Client: The target is nuclear transport factor 2 from the mudskipper *Periophthalmus magnuspinnatus*. The binder is an antibody Fv, and residues are numbered sequentially along each chain.

Target sequence: MFSQKQHQEEAQQVGSQFVRYYYNLFDTDRQQLQNLYTPESLLYWHGEVCRGSTQISSGITNLPFNKIVHVITTDDHQLTPQNYILSMVIGQLQMDSNRPVNFHETFLLKKESQSWMLINQAFRFTS

Starting heavy and light chains: VH: QVQLLESGAVLARPGTSVKISCKASGFTFTYGVTHWVKQRPGQGLEWIGGNIEAFGATMYDPKFQGRVTITADTSTSTVFMELSSLRSEDTAVYYCARDGKSDLAYWGQGTLVTVSS VL: DIQMTQSPSSLSASVGDRVTITCKASQDVYNYLSWYQQKPEKAPKSLIYYAKNLADGVPSRFSGSGSGTDYTLTISSLQPEDFATYYCLQDRYFPYTFGGGTKVEIK

Consultant: Nobody has measured binding here; the structures and the effects of each mutation alike are computed by a structure prediction model.

Client: Take the starting design as the reference. The first variant pairs heavy Y31M, in CDR-H1, with light Y30K, in CDR-L1. Does the Y31M/Y30K variant show enhanced predicted affinity over the reference?

Consultant: No, diminished, and by a large margin in the prediction. In the reference, heavy Y31 lies against the target's V14 and W116, while light Y30 covers the target's V69 and V71. The variant has no dependable predicted pose, so its new contacts can't be read. A charged lysine probably suits the two valines poorly, but the mutations come together and either could be responsible. The reference is unchanged.

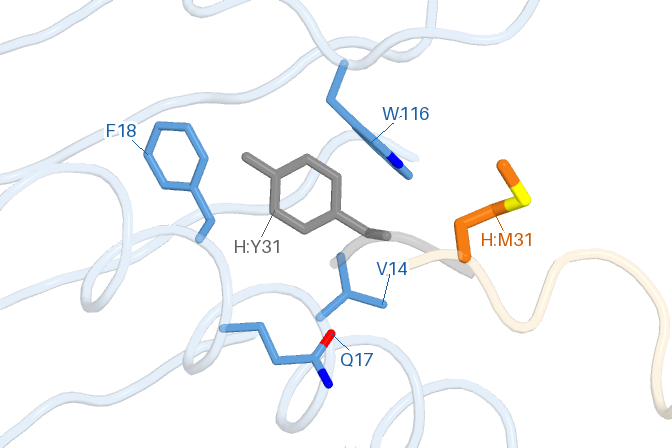
Heavy Y31M laid onto the earlier design's pose, with the old side chain in gray, the new one in orange and the target's V14, Q17, F18 and W116 in blue. Throughout, dashed lines are the polar contacts of just the one model drawn; the text goes by what most predictions agree on, which may be fewer bonds.

Client: Next is light D91N, in CDR-L3, where the aspartate forms a salt bridge with the target's R20. True or false: D91N is predicted to cost the binder some of its binding to the target.

Consultant: False; it gains binding, with a large predicted improvement. The salt bridge to R20 goes, and the backbone of N91 hydrogen-bonds to the target's N24 instead. Nearby, light R92 adds a hydrogen bond to N24, and heavy F29 now rests on the target's E10. Asparagine is close to aspartate in size but uncharged, so the negative charge is apparently not needed here. The contacts alone don't account for so large a gain. N91 enters the reference.

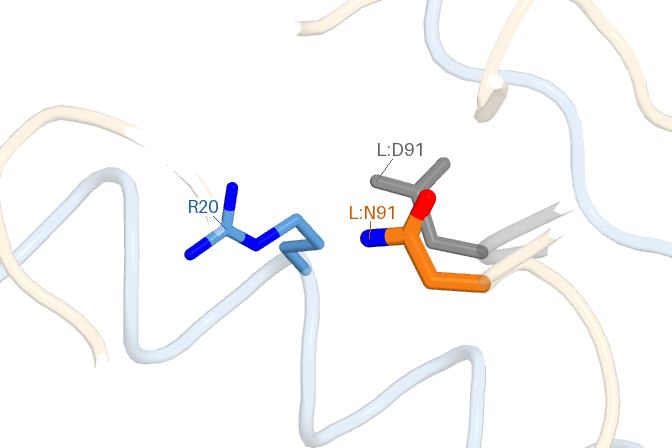
Light D91N beside the target's R20.

Client: Now heavy M59L, in CDR-H2, together with light Y93G, in CDR-L3. Is this pair predicted to leave binding intact?

Consultant: No, it impairs predicted binding. Heavy L59 still sits against the target's L25, as M59 does. Light Y93 makes only slight contact with the target's T28 and V69, and G93 just grazes N24. Other contacts go too: light R92 loses its side-chain hydrogen bond to N24, and light F94 no longer reaches T28. Glycine's missing side chain may leave this loop less well supported, though the pair can't be separated. The reference stays as it is.

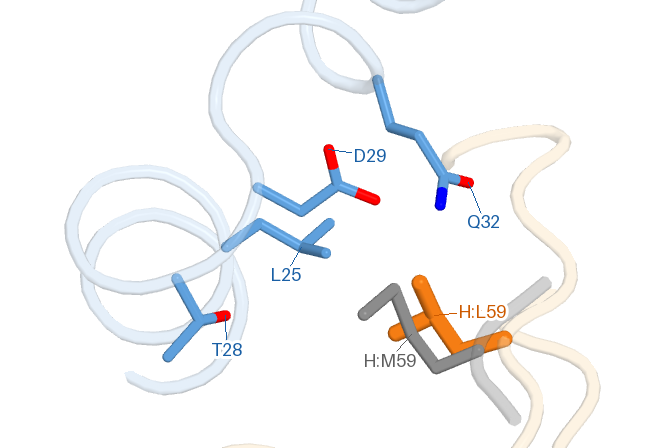
Heavy M59L with the target's L25, T28, D29 and Q32.

Client: Heavy G56P, in CDR-H2, comes with heavy D99K, in CDR-H3. Classify their combined effect on predicted binding as increased, decreased, or unchanged.

Consultant: Decreased, and heavily, according to the prediction. In the reference, the backbone of G56 hydrogen-bonds to the target's N35, and D99 both hydrogen-bonds to and lies against the target's Y21. With both mutations, no reliable pose emerges. Proline stiffens the backbone and lysine reverses a charge; either change could plausibly do the damage, and nothing here tells them apart. The reference keeps G56 and D99.

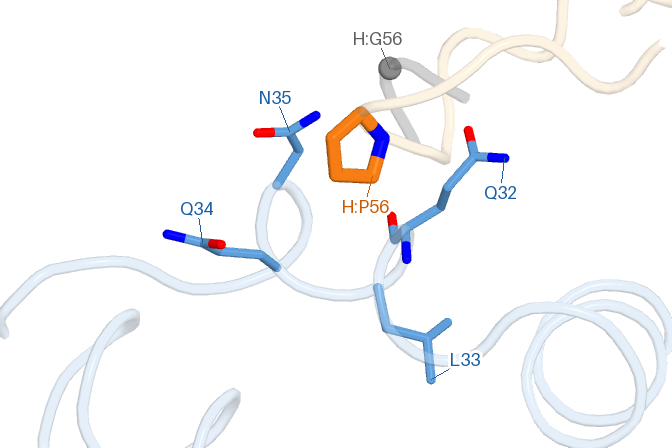
Heavy G56P laid onto the earlier design's pose, with the target's Q32, L33, Q34 and N35.

Client: Light F94, in CDR-L3, touches the target's Y21, N24 and T28. Does the F94L variant show enhanced predicted affinity over the reference?

Consultant: No, diminished, by a large predicted margin. The model no longer settles on a trustworthy pose, so leucine's own contacts can't be described. Leucine is hydrophobic but smaller and not aromatic, so it probably fills this spot less well. F94 stays.

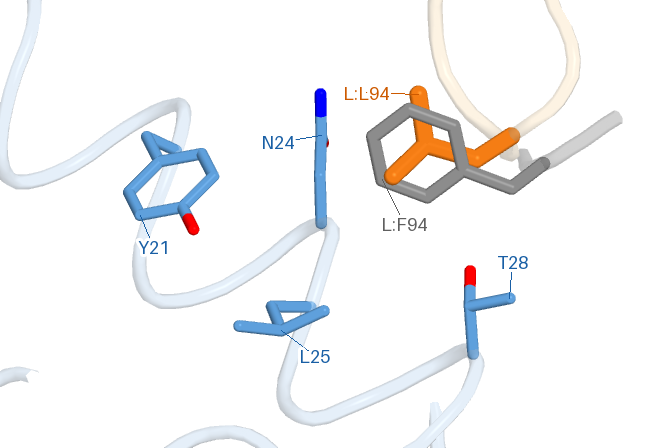
Light F94L with the target's Y21, N24, L25 and T28.

Client: Light Y96, also in CDR-L3, makes slight contact with the target's Y21 and N24. True or false: Y96M is predicted to cost the binder some of its binding.

Consultant: True, binding is lost in the prediction. M96 actually sits more firmly against Y21, but the whole pose shifts. Heavy Y31 gains a hydrogen bond to the target's K111 while leaving Q17 and F18, and heavy F55 leaves L25. Methionine lacks tyrosine's ring and hydroxyl, which may matter more than the added contact with Y21. The reference retains Y96.

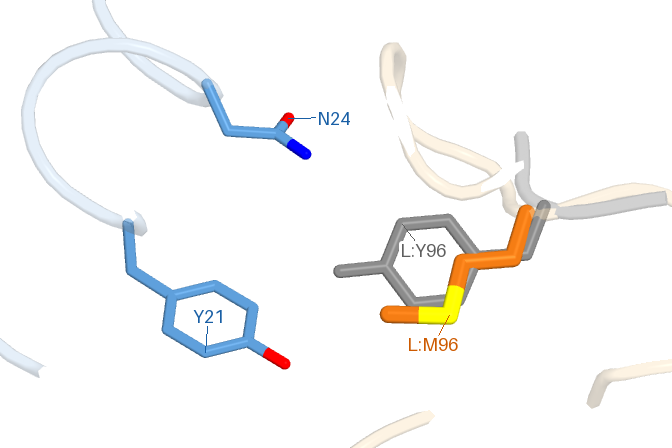
Light Y96M with the target's Y21 and N24.

Client: Heavy F29, in CDR-H1, lies on the target's E10, V14 and W116. Is F29Y predicted to leave binding intact?

Consultant: Yes, and it improves it in the prediction. Y29 now rests against the target's Q13, and the pose shifts. Heavy Y31 gains a hydrogen bond to K111 but leaves Q17 and F18; heavy V33 reaches Q17, and heavy A54 reaches V14. Tyrosine keeps the ring and adds a hydroxyl, which likely suits a polar neighbor such as Q13. Y29 joins N91 in the reference.

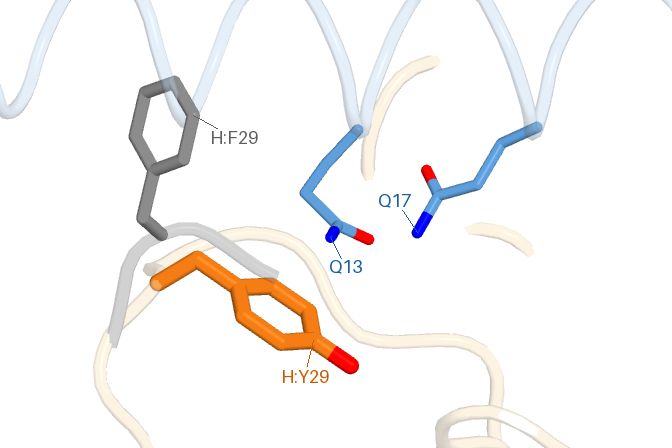
Heavy F29Y, with the old binder laid onto the new pose, near the target's Q13 and Q17.

Client: With Y29 in place, light F94L can be tried again. Classify its effect on predicted binding as increased, decreased, or unchanged.

Consultant: Decreased, though here the predicted complex holds together. F94 covers the target's Y21, N24 and L25; L94 gives those up for T28, which it touches and also meets through a backbone hydrogen bond. Light N91 and Y96 gain hydrogen bonds to N24, while the backbone of light R92 loses its own. The smaller, non-aromatic side chain again seems a poor substitute. F94 remains.

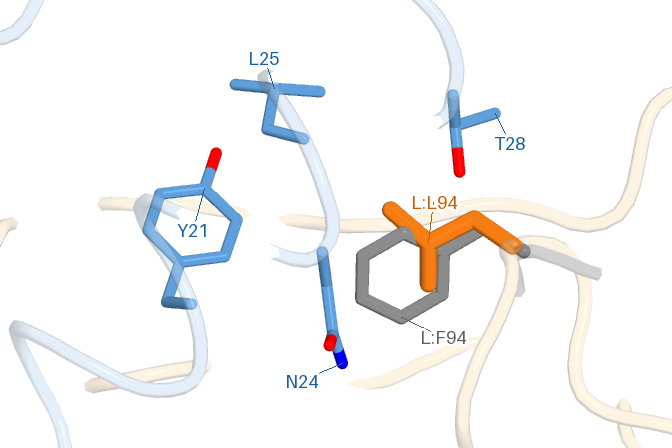
Light F94L in the updated reference, with the target's Y21, N24, L25 and T28.

Client: Two CDR-L3 mutations come next, light R92H and light Y96T. Does this variant show enhanced predicted affinity over the reference?

Consultant: No, diminished, with a large predicted loss. R92 forms a salt bridge with the target's D27, and its side chain also hydrogen-bonds to the backbone of H70. H92 has neither, keeping only the backbone hydrogen bond to N24 and adding contact with V69. T96 has no lasting contact with the target, where Y96 has a slight one with N24. Losing the charge pair with D27 is a likely contributor, but the mutations are not separated. The reference holds.

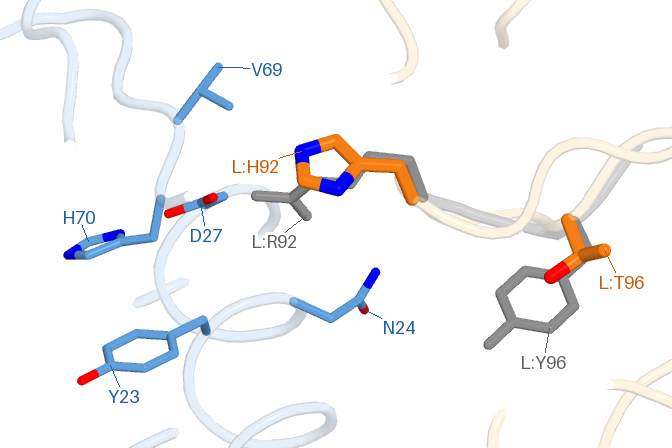
Light R92H and Y96T with the target's Y23, N24, D27, V69 and H70.

Client: In CDR-H1, heavy T30P is combined with heavy Y31L. True or false: the pair is predicted to cost the binder some of its binding.

Consultant: True, predicted binding is lost. T30 gives up a hydrogen bond to the target's E10, leaving P30 with only a brush against it. Y31 touches E10 and V14 and hydrogen-bonds to K111 and, through its backbone, to Q17; L31 merely grazes Q114. Leucine has no hydroxyl to replace tyrosine's polar contact, though proline may share the blame. Both original residues stay.

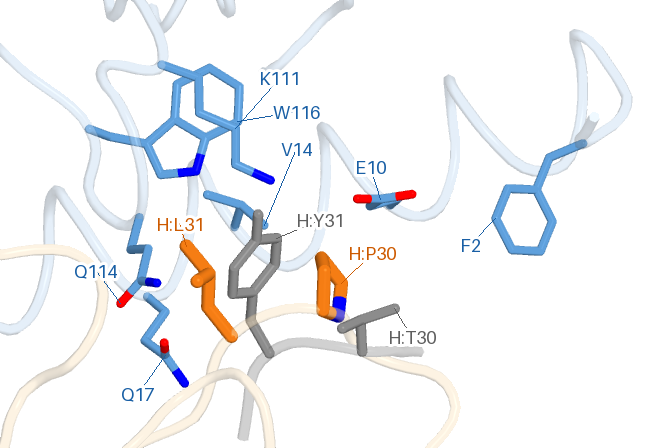
Heavy T30P and Y31L with the target's F2, E10, V14, Q17, K111, Q114 and W116.

Client: Heavy E53, in CDR-H2, sits at the edge, only just reaching the target's Q114. Is E53T predicted to leave binding intact?

Consultant: No, it impairs predicted binding. T53 touches Q114 and S115 just as lightly. Elsewhere, heavy F55 gains contact with Y21 and heavy A54 loses V14. These small changes don't explain the loss. E53 stays in the reference.

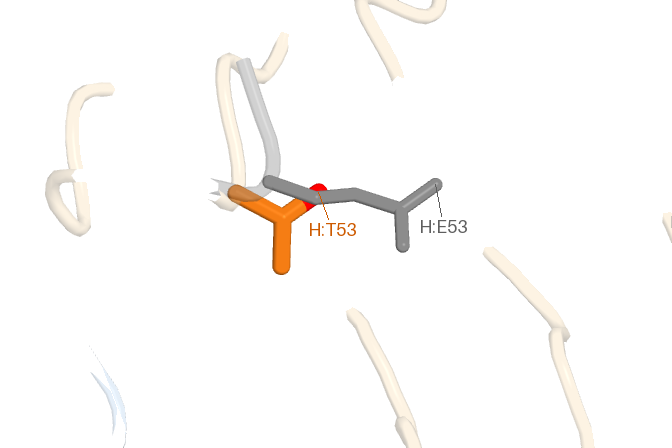
Heavy E53T, with no target residue close enough to be drawn.

Client: Heavy A57L, in CDR-H2, is paired with heavy D99E, in CDR-H3. Classify the pair's effect on predicted binding as increased, decreased, or unchanged.

Consultant: Increased, by the prediction. A57 sits against the target's Y21, whereas the larger L57 reaches L36, a natural hydrophobic match. D99 has no steady contact in this reference, and E99 hydrogen-bonds to Y21. Heavy Y29 also gains a hydrogen bond to Q17, while heavy A54 leaves V14. Both mutations enter the reference, but the gain can't be assigned to either one.

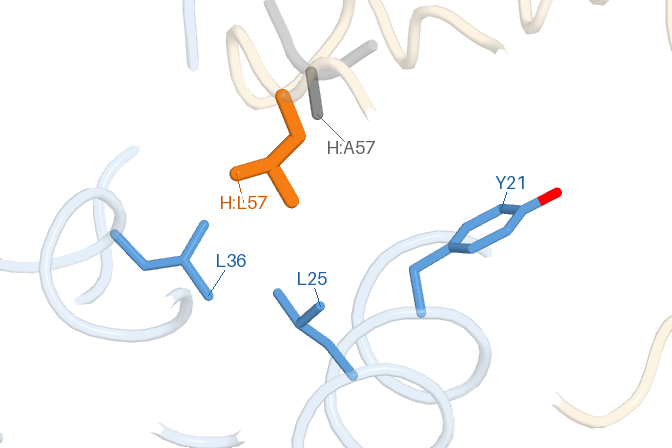
Heavy A57L with the target's Y21, L25 and L36.

Client: Light R92 can also be tested alone, as R92N. Does the variant show enhanced predicted affinity over the reference?

Consultant: No, diminished in the prediction. N92 keeps the backbone hydrogen bond to N24 but loses the side-chain one, along with the salt bridge to D27 and the hydrogen bond to H70's backbone. Asparagine is shorter and uncharged, so it cannot replace arginine's pairing with D27. R92 stays.

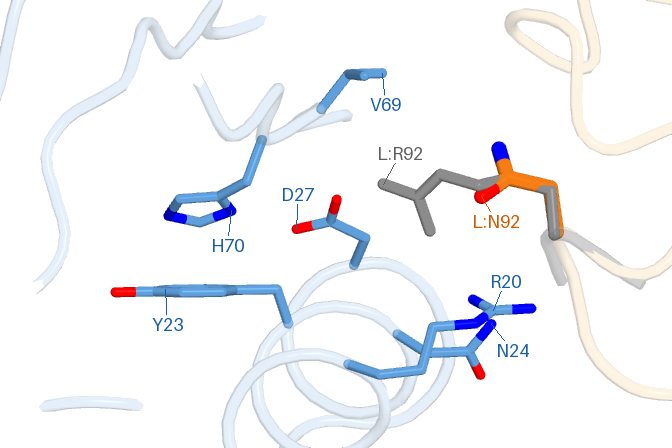
Light R92N with the target's R20, Y23, N24, D27, V69 and H70.

Client: Heavy G56, in CDR-H2, now lies lightly by the target's S115. True or false: G56D is predicted to cost the binder some of its binding.

Consultant: False; binding is retained, at about the same predicted level. D56 touches S115 as lightly as glycine does. Heavy L57 moves from L36 to L25, and light Y30 loses V71. The added charge apparently meets little at this spot. With no clear gain, the reference keeps G56.

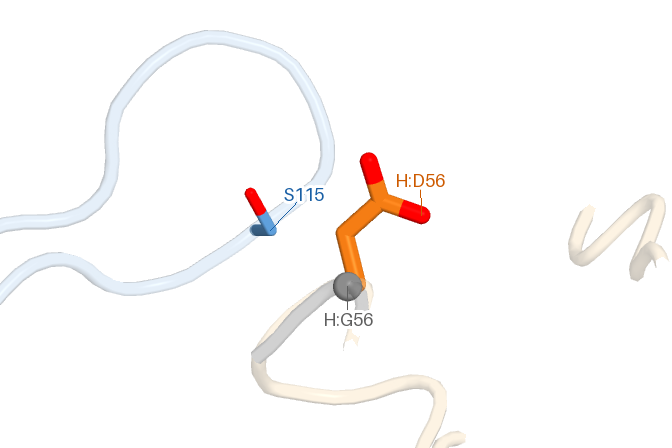
Heavy G56D beside the target's S115.

Client: Heavy T58I, in CDR-H2, comes with light Y96F, in CDR-L3. Is the pair predicted to leave binding intact?

Consultant: Yes, essentially untouched in the prediction. T58 only skims the target's Q32, and I58 has no steady contact. Y96 hydrogen-bonds to R20; F96 gives that up for a light touch on Y21. Keeping the aromatic ring may be enough here, although the pairing leaves that uncertain. Neither mutation is adopted.

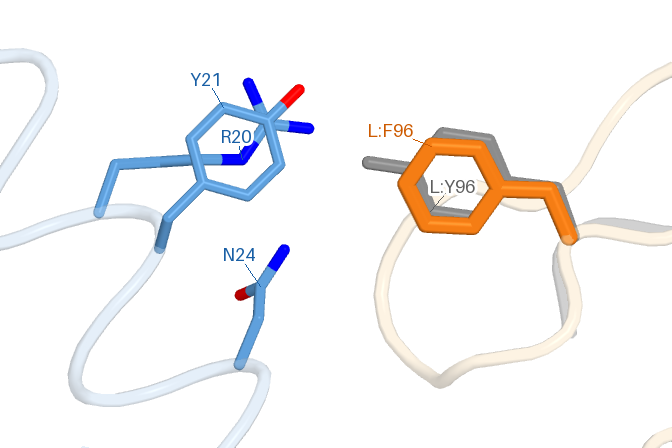
Light Y96F with the target's R20, Y21 and N24.

Client: Which design is the overall best, then?

Consultant: The reference carrying light D91N and heavy F29Y, A57L and D99E. Its predicted improvement over the starting design is large.

Final heavy and light chains: VH: QVQLLESGAVLARPGTSVKISCKASGFTYTYGVTHWVKQRPGQGLEWIGGNIEAFGLTMYDPKFQGRVTITADTSTSTVFMELSSLRSEDTAVYYCAREGKSDLAYWGQGTLVTVSS VL: DIQMTQSPSSLSASVGDRVTITCKASQDVYNYLSWYQQKPEKAPKSLIYYAKNLADGVPSRFSGSGSGTDYTLTISSLQPEDFATYYCLQNRYFPYTFGGGTKVEIK

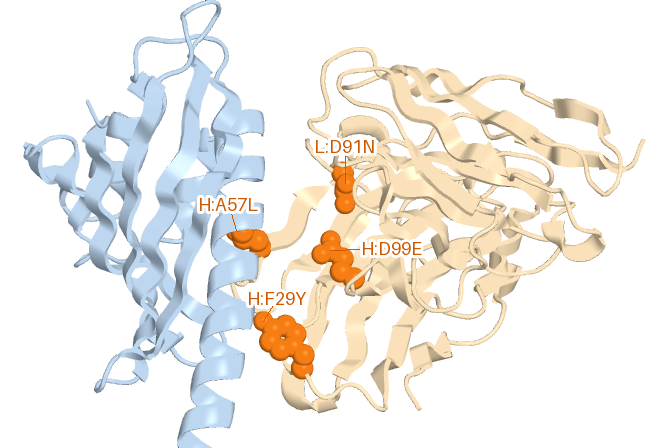
The whole final complex, target in pale blue and binder in pale orange, with the side chains that differ from the start as orange spheres.

Client: What does this target want from a binder?

Consultant: The predictions favor a light chain with arginine at 92, to pair with the target's D27, and phenylalanine at 94, against Y21, N24, L25 and T28. Histidine or asparagine at 92 and leucine at 94 all do worse, though histidine is tested only alongside Y96T. At light 91, uncharged asparagine is preferred to aspartate. At light 96, an aromatic looks safest: methionine is worse, while phenylalanine holds level in a paired test.

On the heavy chain, tyrosine at 29 suits the target's Q13 and Q17. Tyrosine at 31 bridges V14, W116 and K111; methionine and leucine both accompany losses there, always with a second mutation. Leucine at 57, facing L36, and glutamate at 99, bonded to Y21, are favored as a pair. Position 56 tolerates aspartate, but proline there with lysine at 99 is best avoided. Glutamate at 53 is worth keeping, even though its contacts don't show why.